The target was the head fiber protein from Porphyromonas.

Target sequence: MMKITYNKDTAQGAKEIWREDTVRVDSGGYNLDTTGLTDGSTVDKGTPLVVDFEKRTAKVAKGADESKTNRLLYAGVKVESGATITAVNAADEVRAEIIPLSDAVVKALQANGRFLFLKNPASV

Starting nanobody, numbered sequentially along the chain rather than by an antibody scheme: QVQLVESGGGLVQPGGSLRLSCAASGFPVEYYLMAWFRQAPGKEREGVSWLSSDGDSTTYVDSVKDRFTISRHNANNTVYLQMNMLKPEDTAIYYCAAAPPNVFTKDDSDDDYWGQGTQVTVSS

Predicted complex (target, then binder):
């Protein structure tokens, strides 16, 4: 049996949090609810969201809101008035530990049924 | 045990340069939105710079744009803030921070990670 080991370069590399060609996003954007977020900061790709589909708004799912997560952020955005986001509604090979996502978020997205999570392989 | 340890602060003349380091342990810096904050005497702590977890996006508060550069070195698990053309108004304690799930809120969260801070003093 032959094992092939790939050593990652210490230079810049993309963080791959899901299998990109499986990612589906909602049609249209949502207005980011910036209440309580640090002005001028960034909300990172993969951040869990609570989307209100009627109002077309998205709130970051932090703390008590984590169990209400129904979407993930497709691309990072700056926290500013009028900011809009793109919401991921389905993805394969989601790597929760490197996003990172809490157990509450993972449980909520698994119940949603459109997100397939990849566990990191153990070292041999 | 998660720990963030800043270093590289000191006394510098106006127009000078410093490089701050933030050594992280207990988590890979490439999983997190990493940030630098600062707090001047008698003022609230304010955000300075943010580096997206995938390393592709950097954001800066307007007062430091074109003078400060955030970066990281994944092999050393260290985040840097290169500060050039320093001014007396840059005098502050500088803090390195990370905030799962990769979003900073105005209220401190129990889940947020903060370093102890390093003093930067810009004076003739």
């Amino acid at each position: 049996m032959m094992k092939i080991t790939y050593n990652k370069d210490t230079a810049q590399g993309a963080k791959e949090i899901w299998r990109e060609d499986t990612v589906r996003v909602d049609s249209g954007g949502y207005n980011l609810d910036t209440t309580g977020l640090t002005d001028g900061s960034t909300v990172d790709k993969g951040t869990p969201l609570v989307v209100d589909f009627e109002k077309r708004t998205a709130k970051v799912a932090k703390g008590a809101d984590e169990s209400k997560t129904n979407r993930l952020l497709y691309a990072g955005v700056k926290v500013e008035s009028g900011a809009t986001i793109t919401a991921v509604n389905a993805a394969d090979e989601v790597r929760a530990e490197i996003i990172p996502l809490s157990d509450a978020v993972v449980k909520a997205l698994q119940a949603n049924g459109r997100f397939l999570f990849l566990k990191n392989p153990a070292s041999v | 045990q998660v720990q963030l340890v800043e270093s590289g602060g000191g006394l510098v003349q106006p127009g000078g340069s410093l490089r701050l380091s933030c050594a992280a342990s207990g988590f890979p810096v490439e999983y997190y939105l990493m940030a630098w904050f600062r707090q001047a005497p008698g003022k609230e702590r304010e955000g300075v710079s943010w580096l997206s977890s995938d390393g592709d996006s950097t954001t800066y508060v307007d007062s430091v744009k074109d003078r400060f550069t955030i970066s990281r070195h994944n092999a050393n698990n260290t985040v840097y803030l290169q500060m050039n053309m320093l001014k007396p108004e840059d005098t502050a304690i500088y803090y390195c921070a990370a905030a799962p799930p990769n979003v900073f809120t105005k209220d401190d969260s129990d889940d947020d990670y903060w370093g102890q801070g390093t003093q930067v003093t810009v004076s003739s």

All structures and binding outcomes described here were computed, and none was measured.

The first candidate carried W50Q in the binder's CDR2, and computed binding fell sharply from that of the starting design, the initial reference. Trp50 had lain against the target's Gly40 and Ser41, whereas the glutamine variant could not be placed reliably. A broad ring probably covered these small strand residues in a way that a flexible polar chain could not.

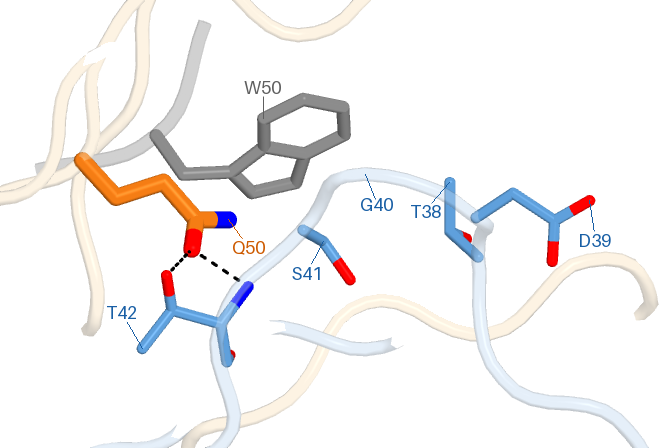
W50Q near the target's Gly40 and Ser41, with the old side chain in gray, the new one in orange and target residues in blue. Throughout, dashed lines are the polar contacts of just the one model drawn; only those that persist from model to model count as bonds in the text.

The replacement F104H, in CDR3, was predicted to impair binding severely. Phe104 had hydrogen bonded through its backbone to the target's Thr38, and with histidine no trustworthy complex emerged. Histidine has the same backbone groups, so those bonds did not explain the result. The more hydrophobic phenyl ring may have helped hold the loop in shape.

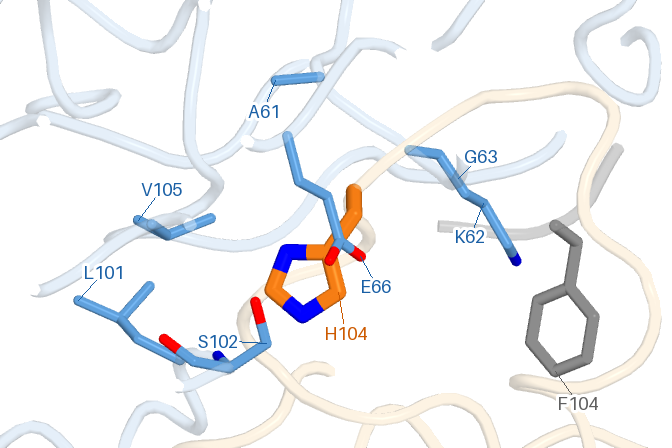
F104H laid onto the earlier design's pose, near the target's Lys62, Glu66 and Leu101.

With E30Y in CDR1, the candidate ranked lower than the reference. Glu30 had only grazed the target's Lys15, while tyrosine reached the target's Gly13. The binder's Thr59 and Thr105 gained contacts, but its Leu33, Phe37 and Pro101 lost theirs with the target's Asp44, Thr38 and Pro48, respectively. Removing a negative charge near a lysine may also have carried a cost.

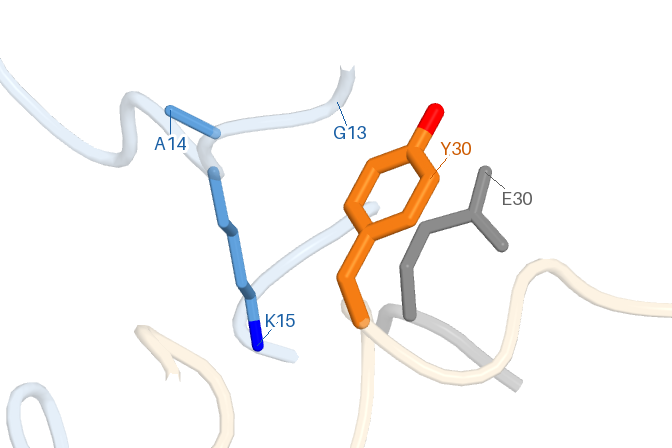
E30Y beside the target's Gly13, Ala14 and Lys15.

T59H, in CDR2, gave a poorer predicted binder. Thr59 had hydrogen bonded to the target's Thr42 and touched its Lys78. Histidine still rested against Thr42 but made neither of the original interactions, and the binder's Leu33 lost its own contact with that threonine. A short hydroxyl side chain seemed to suit this strand better than a ring.

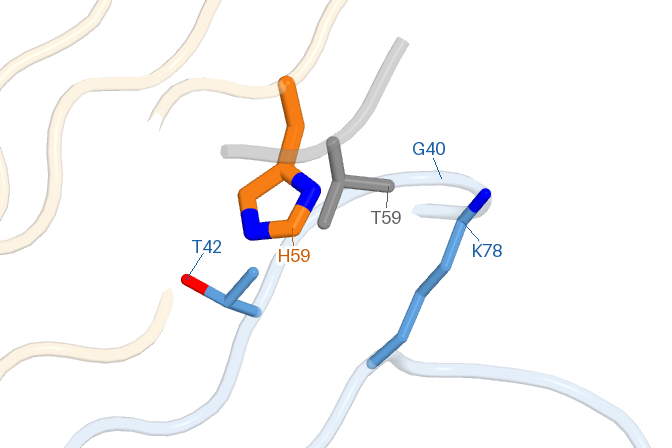
T59H with the target's Gly40, Thr42 and Lys78.

Computed binding went down steeply with T105F in CDR3. The backbone hydrogen bond from this position to the target's Thr38 survived, and the new ring added contacts with the target's Leu37, Val60 and Lys62. However, the binder's Asn102 and Val103 lost hydrogen bonds to the target's Asp44 and Lys62, respectively. The extra hydrophobic contact apparently came at the expense of the neighboring loop residues.

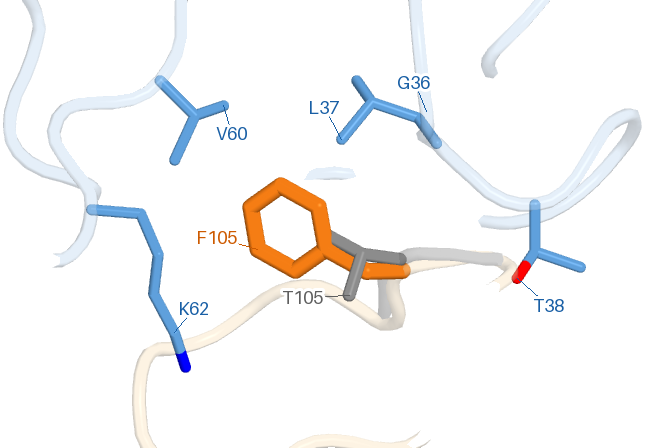
T105F among the target's Leu37, Val60 and Lys62.

P100L, also in CDR3, was predicted to improve binding. The binder's proline had made only glancing contact with the target's Lys62, whereas leucine settled against the target's own Pro100, a natural partner for a nonpolar side chain. Removing the proline may also have freed the loop: the binder's Pro101 now reached the target's Glu66, and its Asn102 bonded to the backbone of the target's Lys45. The binder's Trp50 traded the target's Gly40 for Thr38, while its Phe37 and Ser53 each gave up a contact. This candidate became the reference, and the following replacements were made on top of Leu100.

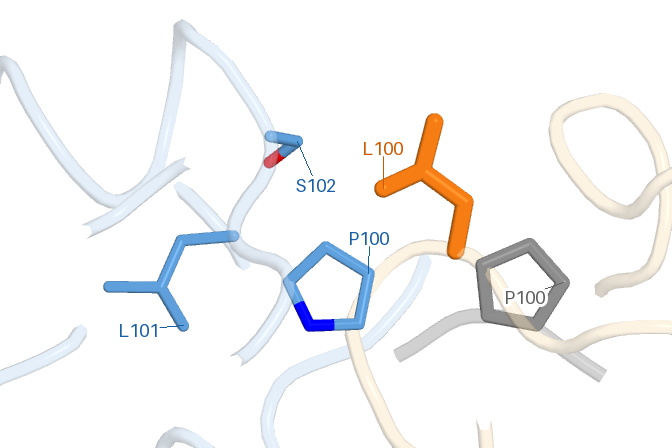
P100L facing the target's Pro100, Leu101 and Ser102.

The candidate with N102Y, in CDR3, was far inferior to the new reference by the score. The side chain of Asn102 had hydrogen bonded to the backbone of the target's Lys45 and Ile99, while its main chain bonded to the target's Thr47 and Pro100. Tyrosine touched much of the same surface but replaced this network with a backbone pairing to the target's Asp44. The site seemed to need a compact amide able to satisfy exposed backbone groups.

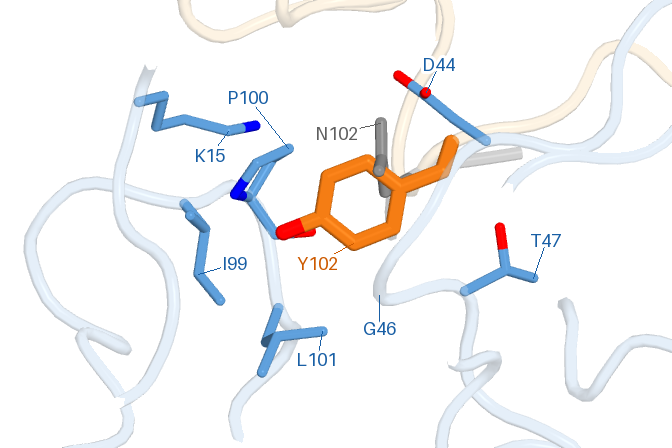
N102Y among the target's Asp44, Gly46, Thr47, Ile99 and Pro100.

N102I at the same position ranked far lower, and no dependable binding arrangement was found for it. Isoleucine is much closer to asparagine in size, but its side chain cannot form hydrogen bonds. Taken with the tyrosine result, this suggested that the amide mattered, beyond simply avoiding bulk.

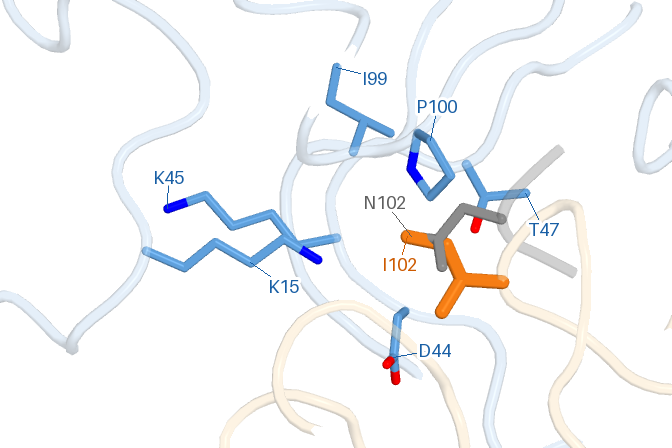
N102I near the target's Asp44, Lys45, Thr47 and Ile99.

In CDR1, L33N lowered computed binding. Leu33 had lain across the target's Thr42 and Asp44, and asparagine exchanged that fit for a hydrogen bond to Asp44. The nanobody moved on the target, gaining some CDR3 contacts, but its Ser53 lost its bonds to Asp44 and its Trp50 left the target's Ser41. The new bond thus seemed to displace existing ones to the same aspartate.

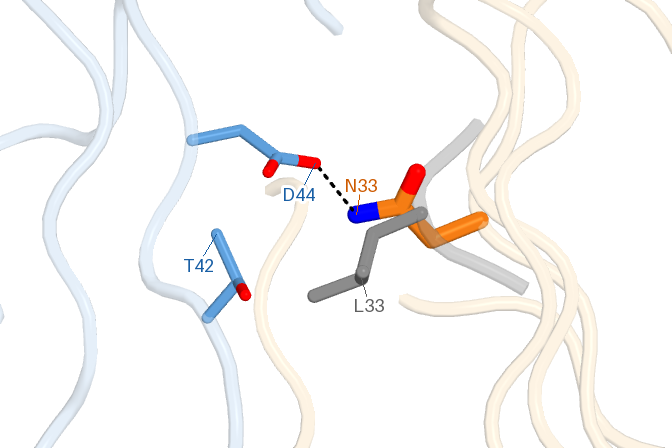
L33N with the target's Thr42 and Asp44.

V103I added a single methylene group in CDR3 and produced a much poorer predicted binder. Val103 had fitted against the target's Thr47, Val60 and Lys62. Isoleucine kept Val60 and the backbone hydrogen bond to Lys62, but touched the target's Val43 in place of Thr47. Next door, the binder's Asn102 lost its bonds to the target's Lys45 and Pro100. The site probably had too little room for even this conservative enlargement.

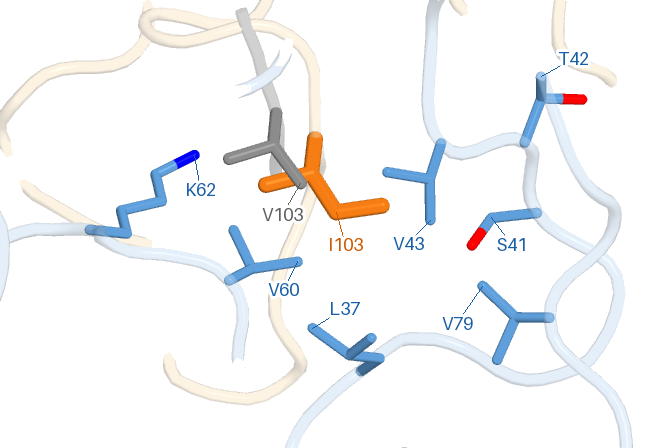
V103I near the target's Val43, Val60 and Lys62.

A99Y, near the start of CDR3, was predicted to impair binding greatly. Ala99 had scarcely reached the target's Lys62 and Pro100, and the tyrosine variant gave no credible docked structure. So little contact could not account for the drop, but a large ring may have crowded the base of the loop.

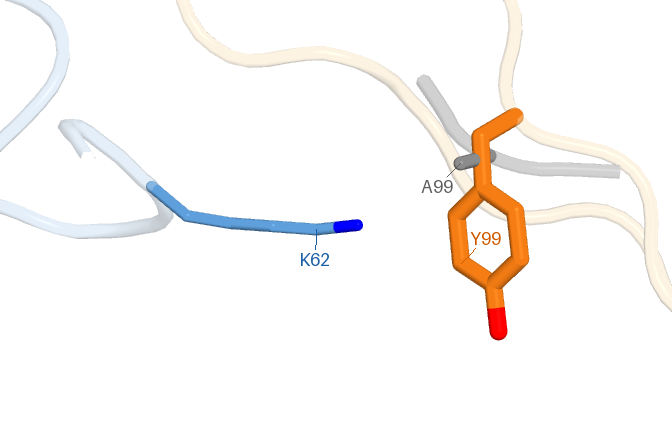
A99Y laid onto the earlier design's pose, near the target's Lys62.

With T105D in CDR3, computed binding went down heavily. In this reference, Thr105 touched the target's Leu37 and Lys62. Aspartate lost Leu37 but formed a salt bridge with Lys62 and a backbone hydrogen bond to the target's Thr38. The binder also repositioned, and its Asn102 lost bonds to the target's Lys45 and Thr47. An attractive charge pair did not appear to repay that disturbance.

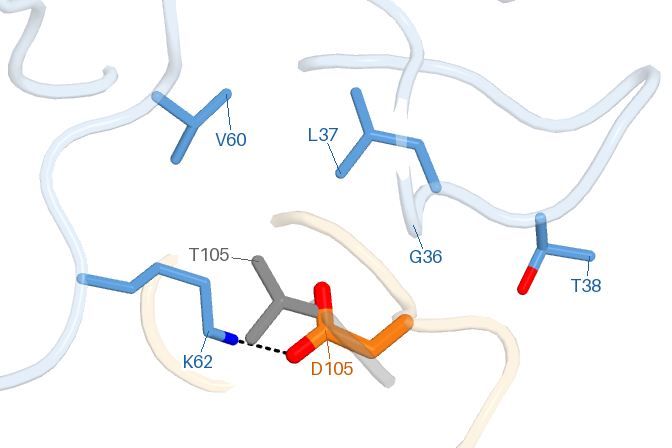
T105D near the target's Leu37, Thr38 and Lys62.

The S53G candidate, altered in CDR2, ranked far below the reference. Ser53 had bonded to the target's Asp44 through both its hydroxyl and its backbone, and glycine retained only the backbone bond. The binder's Asn102 also slipped away from the target's Ile99. The hydroxyl was probably an important partner for the carboxylate, although glycine's flexibility could have contributed.

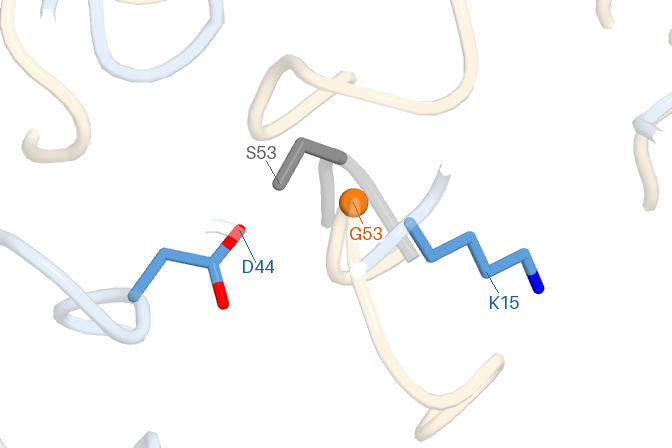
S53G with the target's Lys15 and Asp44.

L33F in CDR1 proved markedly inferior by the score. Although larger than leucine, phenylalanine hardly met the target's Thr42 and Asp44. The nanobody sat differently, and its Thr59 lost the hydrogen bond to Thr42. Since both a polar amide and an aromatic ring had altered the docking, position 33 seemed to need leucine's shape as well as its nonpolar character.

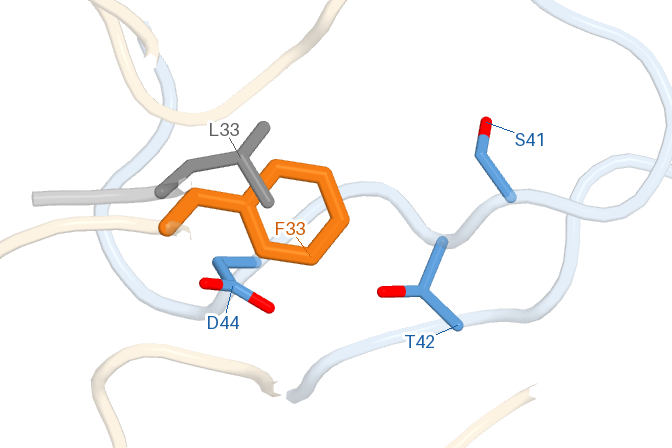
L33F beside the target's Ser41, Thr42 and Asp44.

D108E, later in CDR3, was predicted to impair binding. Asp108 had rested against the target's Lys62 and Gly63, while glutamate made no lasting contact with the target. The binder's Asn102 also lost its hold on the target's Pro100. With the charge unchanged, the longer side chain was the likely cause.

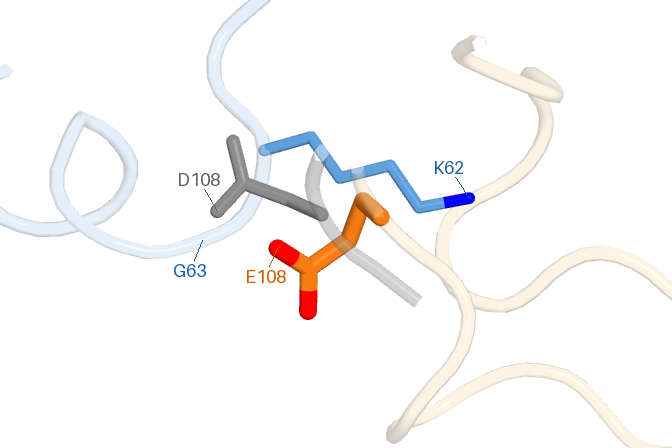
D108E near the target's Lys62 and Gly63.

T105I in CDR3 made for a considerably poorer predicted binder. Isoleucine kept threonine's contact with the target's Lys62 but lost Leu37, and as the binder shifted, its Asn102 parted from the target's Pro100. Aromatic, acidic and aliphatic replacements here had all disturbed Asn102, suggesting that threonine's small, polar, uncharged side chain helped keep the loop seated.

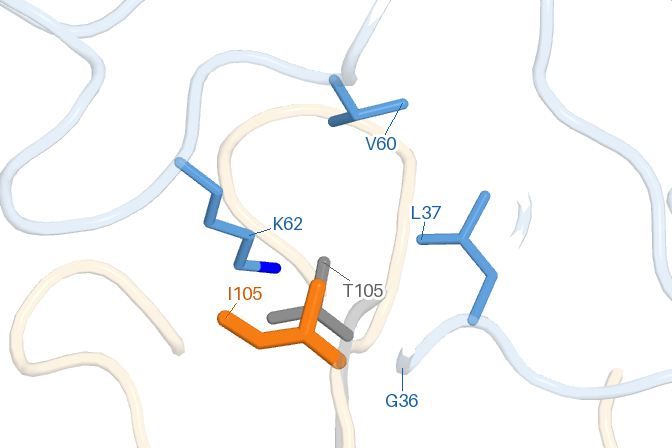
T105I near the target's Leu37, Val60 and Lys62.

Computed binding went down with Y31T in CDR1. Tyr31 had touched the target's Ile98 and bonded through its backbone to the target's Lys15. Threonine kept the Ile98 contact but lost that bond, and the binder's Asn102 let go of the target's Ile99. The aromatic ring may have steadied CDR1 against this short helix.

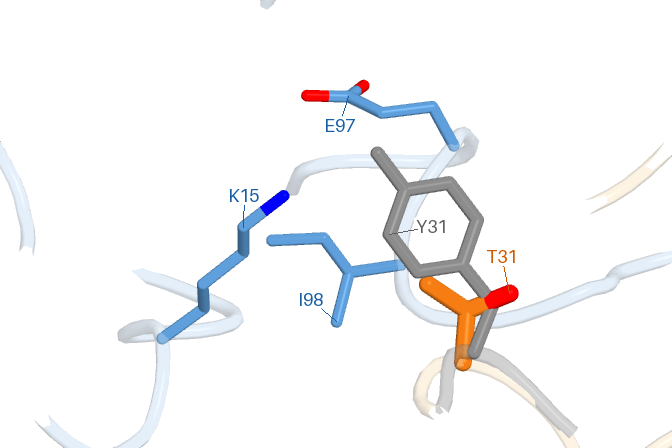
Y31T with the target's Lys15, Glu97 and Ile98.

The candidate carrying L100F in CDR3 was a better predicted binder than the reference. Phenylalanine preserved leucine's contact with the target's Pro100 and extended it to the target's Ser102, plausibly because a flat ring sits well against a proline and covers more surface. The binder's Pro101 left the target's Pro48 but gained its Leu101. The binder's Ser53 and Thr59 recovered contacts with the target's Lys15 and Lys78, while its Asp108 lost the target's Gly63. Phe100 was retained.

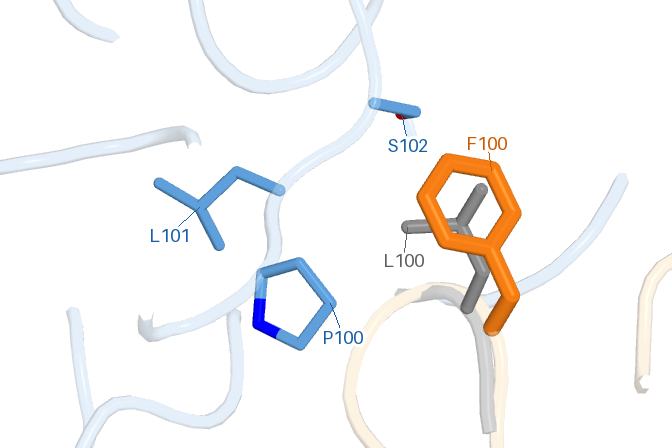
L100F against the target's Pro100, Leu101 and Ser102.

This last candidate was the best overall. It differed from the starting nanobody only by P100F, yet ranked far higher, with a confidently modelled interface.

Final sequence: QVQLVESGGGLVQPGGSLRLSCAASGFPVEYYLMAWFRQAPGKEREGVSWLSSDGDSTTYVDSVKDRFTISRHNANNTVYLQMNMLKPEDTAIYYCAAAFPNVFTKDDSDDDYWGQGTQVTVSS

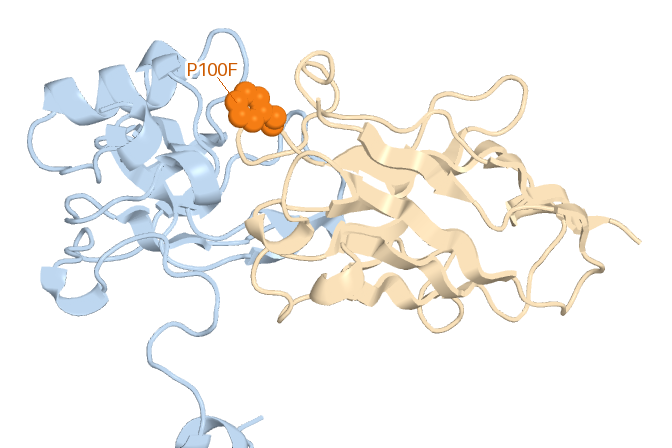
The whole final complex, with the target in pale blue, the binder in pale orange and the side chain that differs from the start as orange spheres.

On this target, the predictions favored a large nonpolar side chain at binder position 100, with phenylalanine the best of those tried, against the target's Pro100 and Ser102. The rest of CDR3 called for a close fit: the Asn102 amide bonding along the target's 45–47 segment, a compact Val103 against the target's Thr47, Val60 and Lys62, and Thr105 and the short Asp108 beside that lysine. The binder's Asp112 formed a salt bridge with the same lysine, though it was never varied. The small Ala99 and hydrophobic Phe104 were also preferred, perhaps for supporting the loop.

In the other loops, the predictions favored aromatic residues at binder positions 31 and 50, against the target's Ile98 and its Thr38 and Ser41, respectively. They preferred Leu33 across the target's Thr42 and Asp44, small hydroxyl residues at 53 and 59 to bond with Asp44 and Thr42, and glutamate over tyrosine at 30. They disfavored added bulk at binder positions 33, 99, 102, 103 and 105, loss of those hydroxyls, and new hydrogen bonds or salt bridges gained at the cost of the existing fit.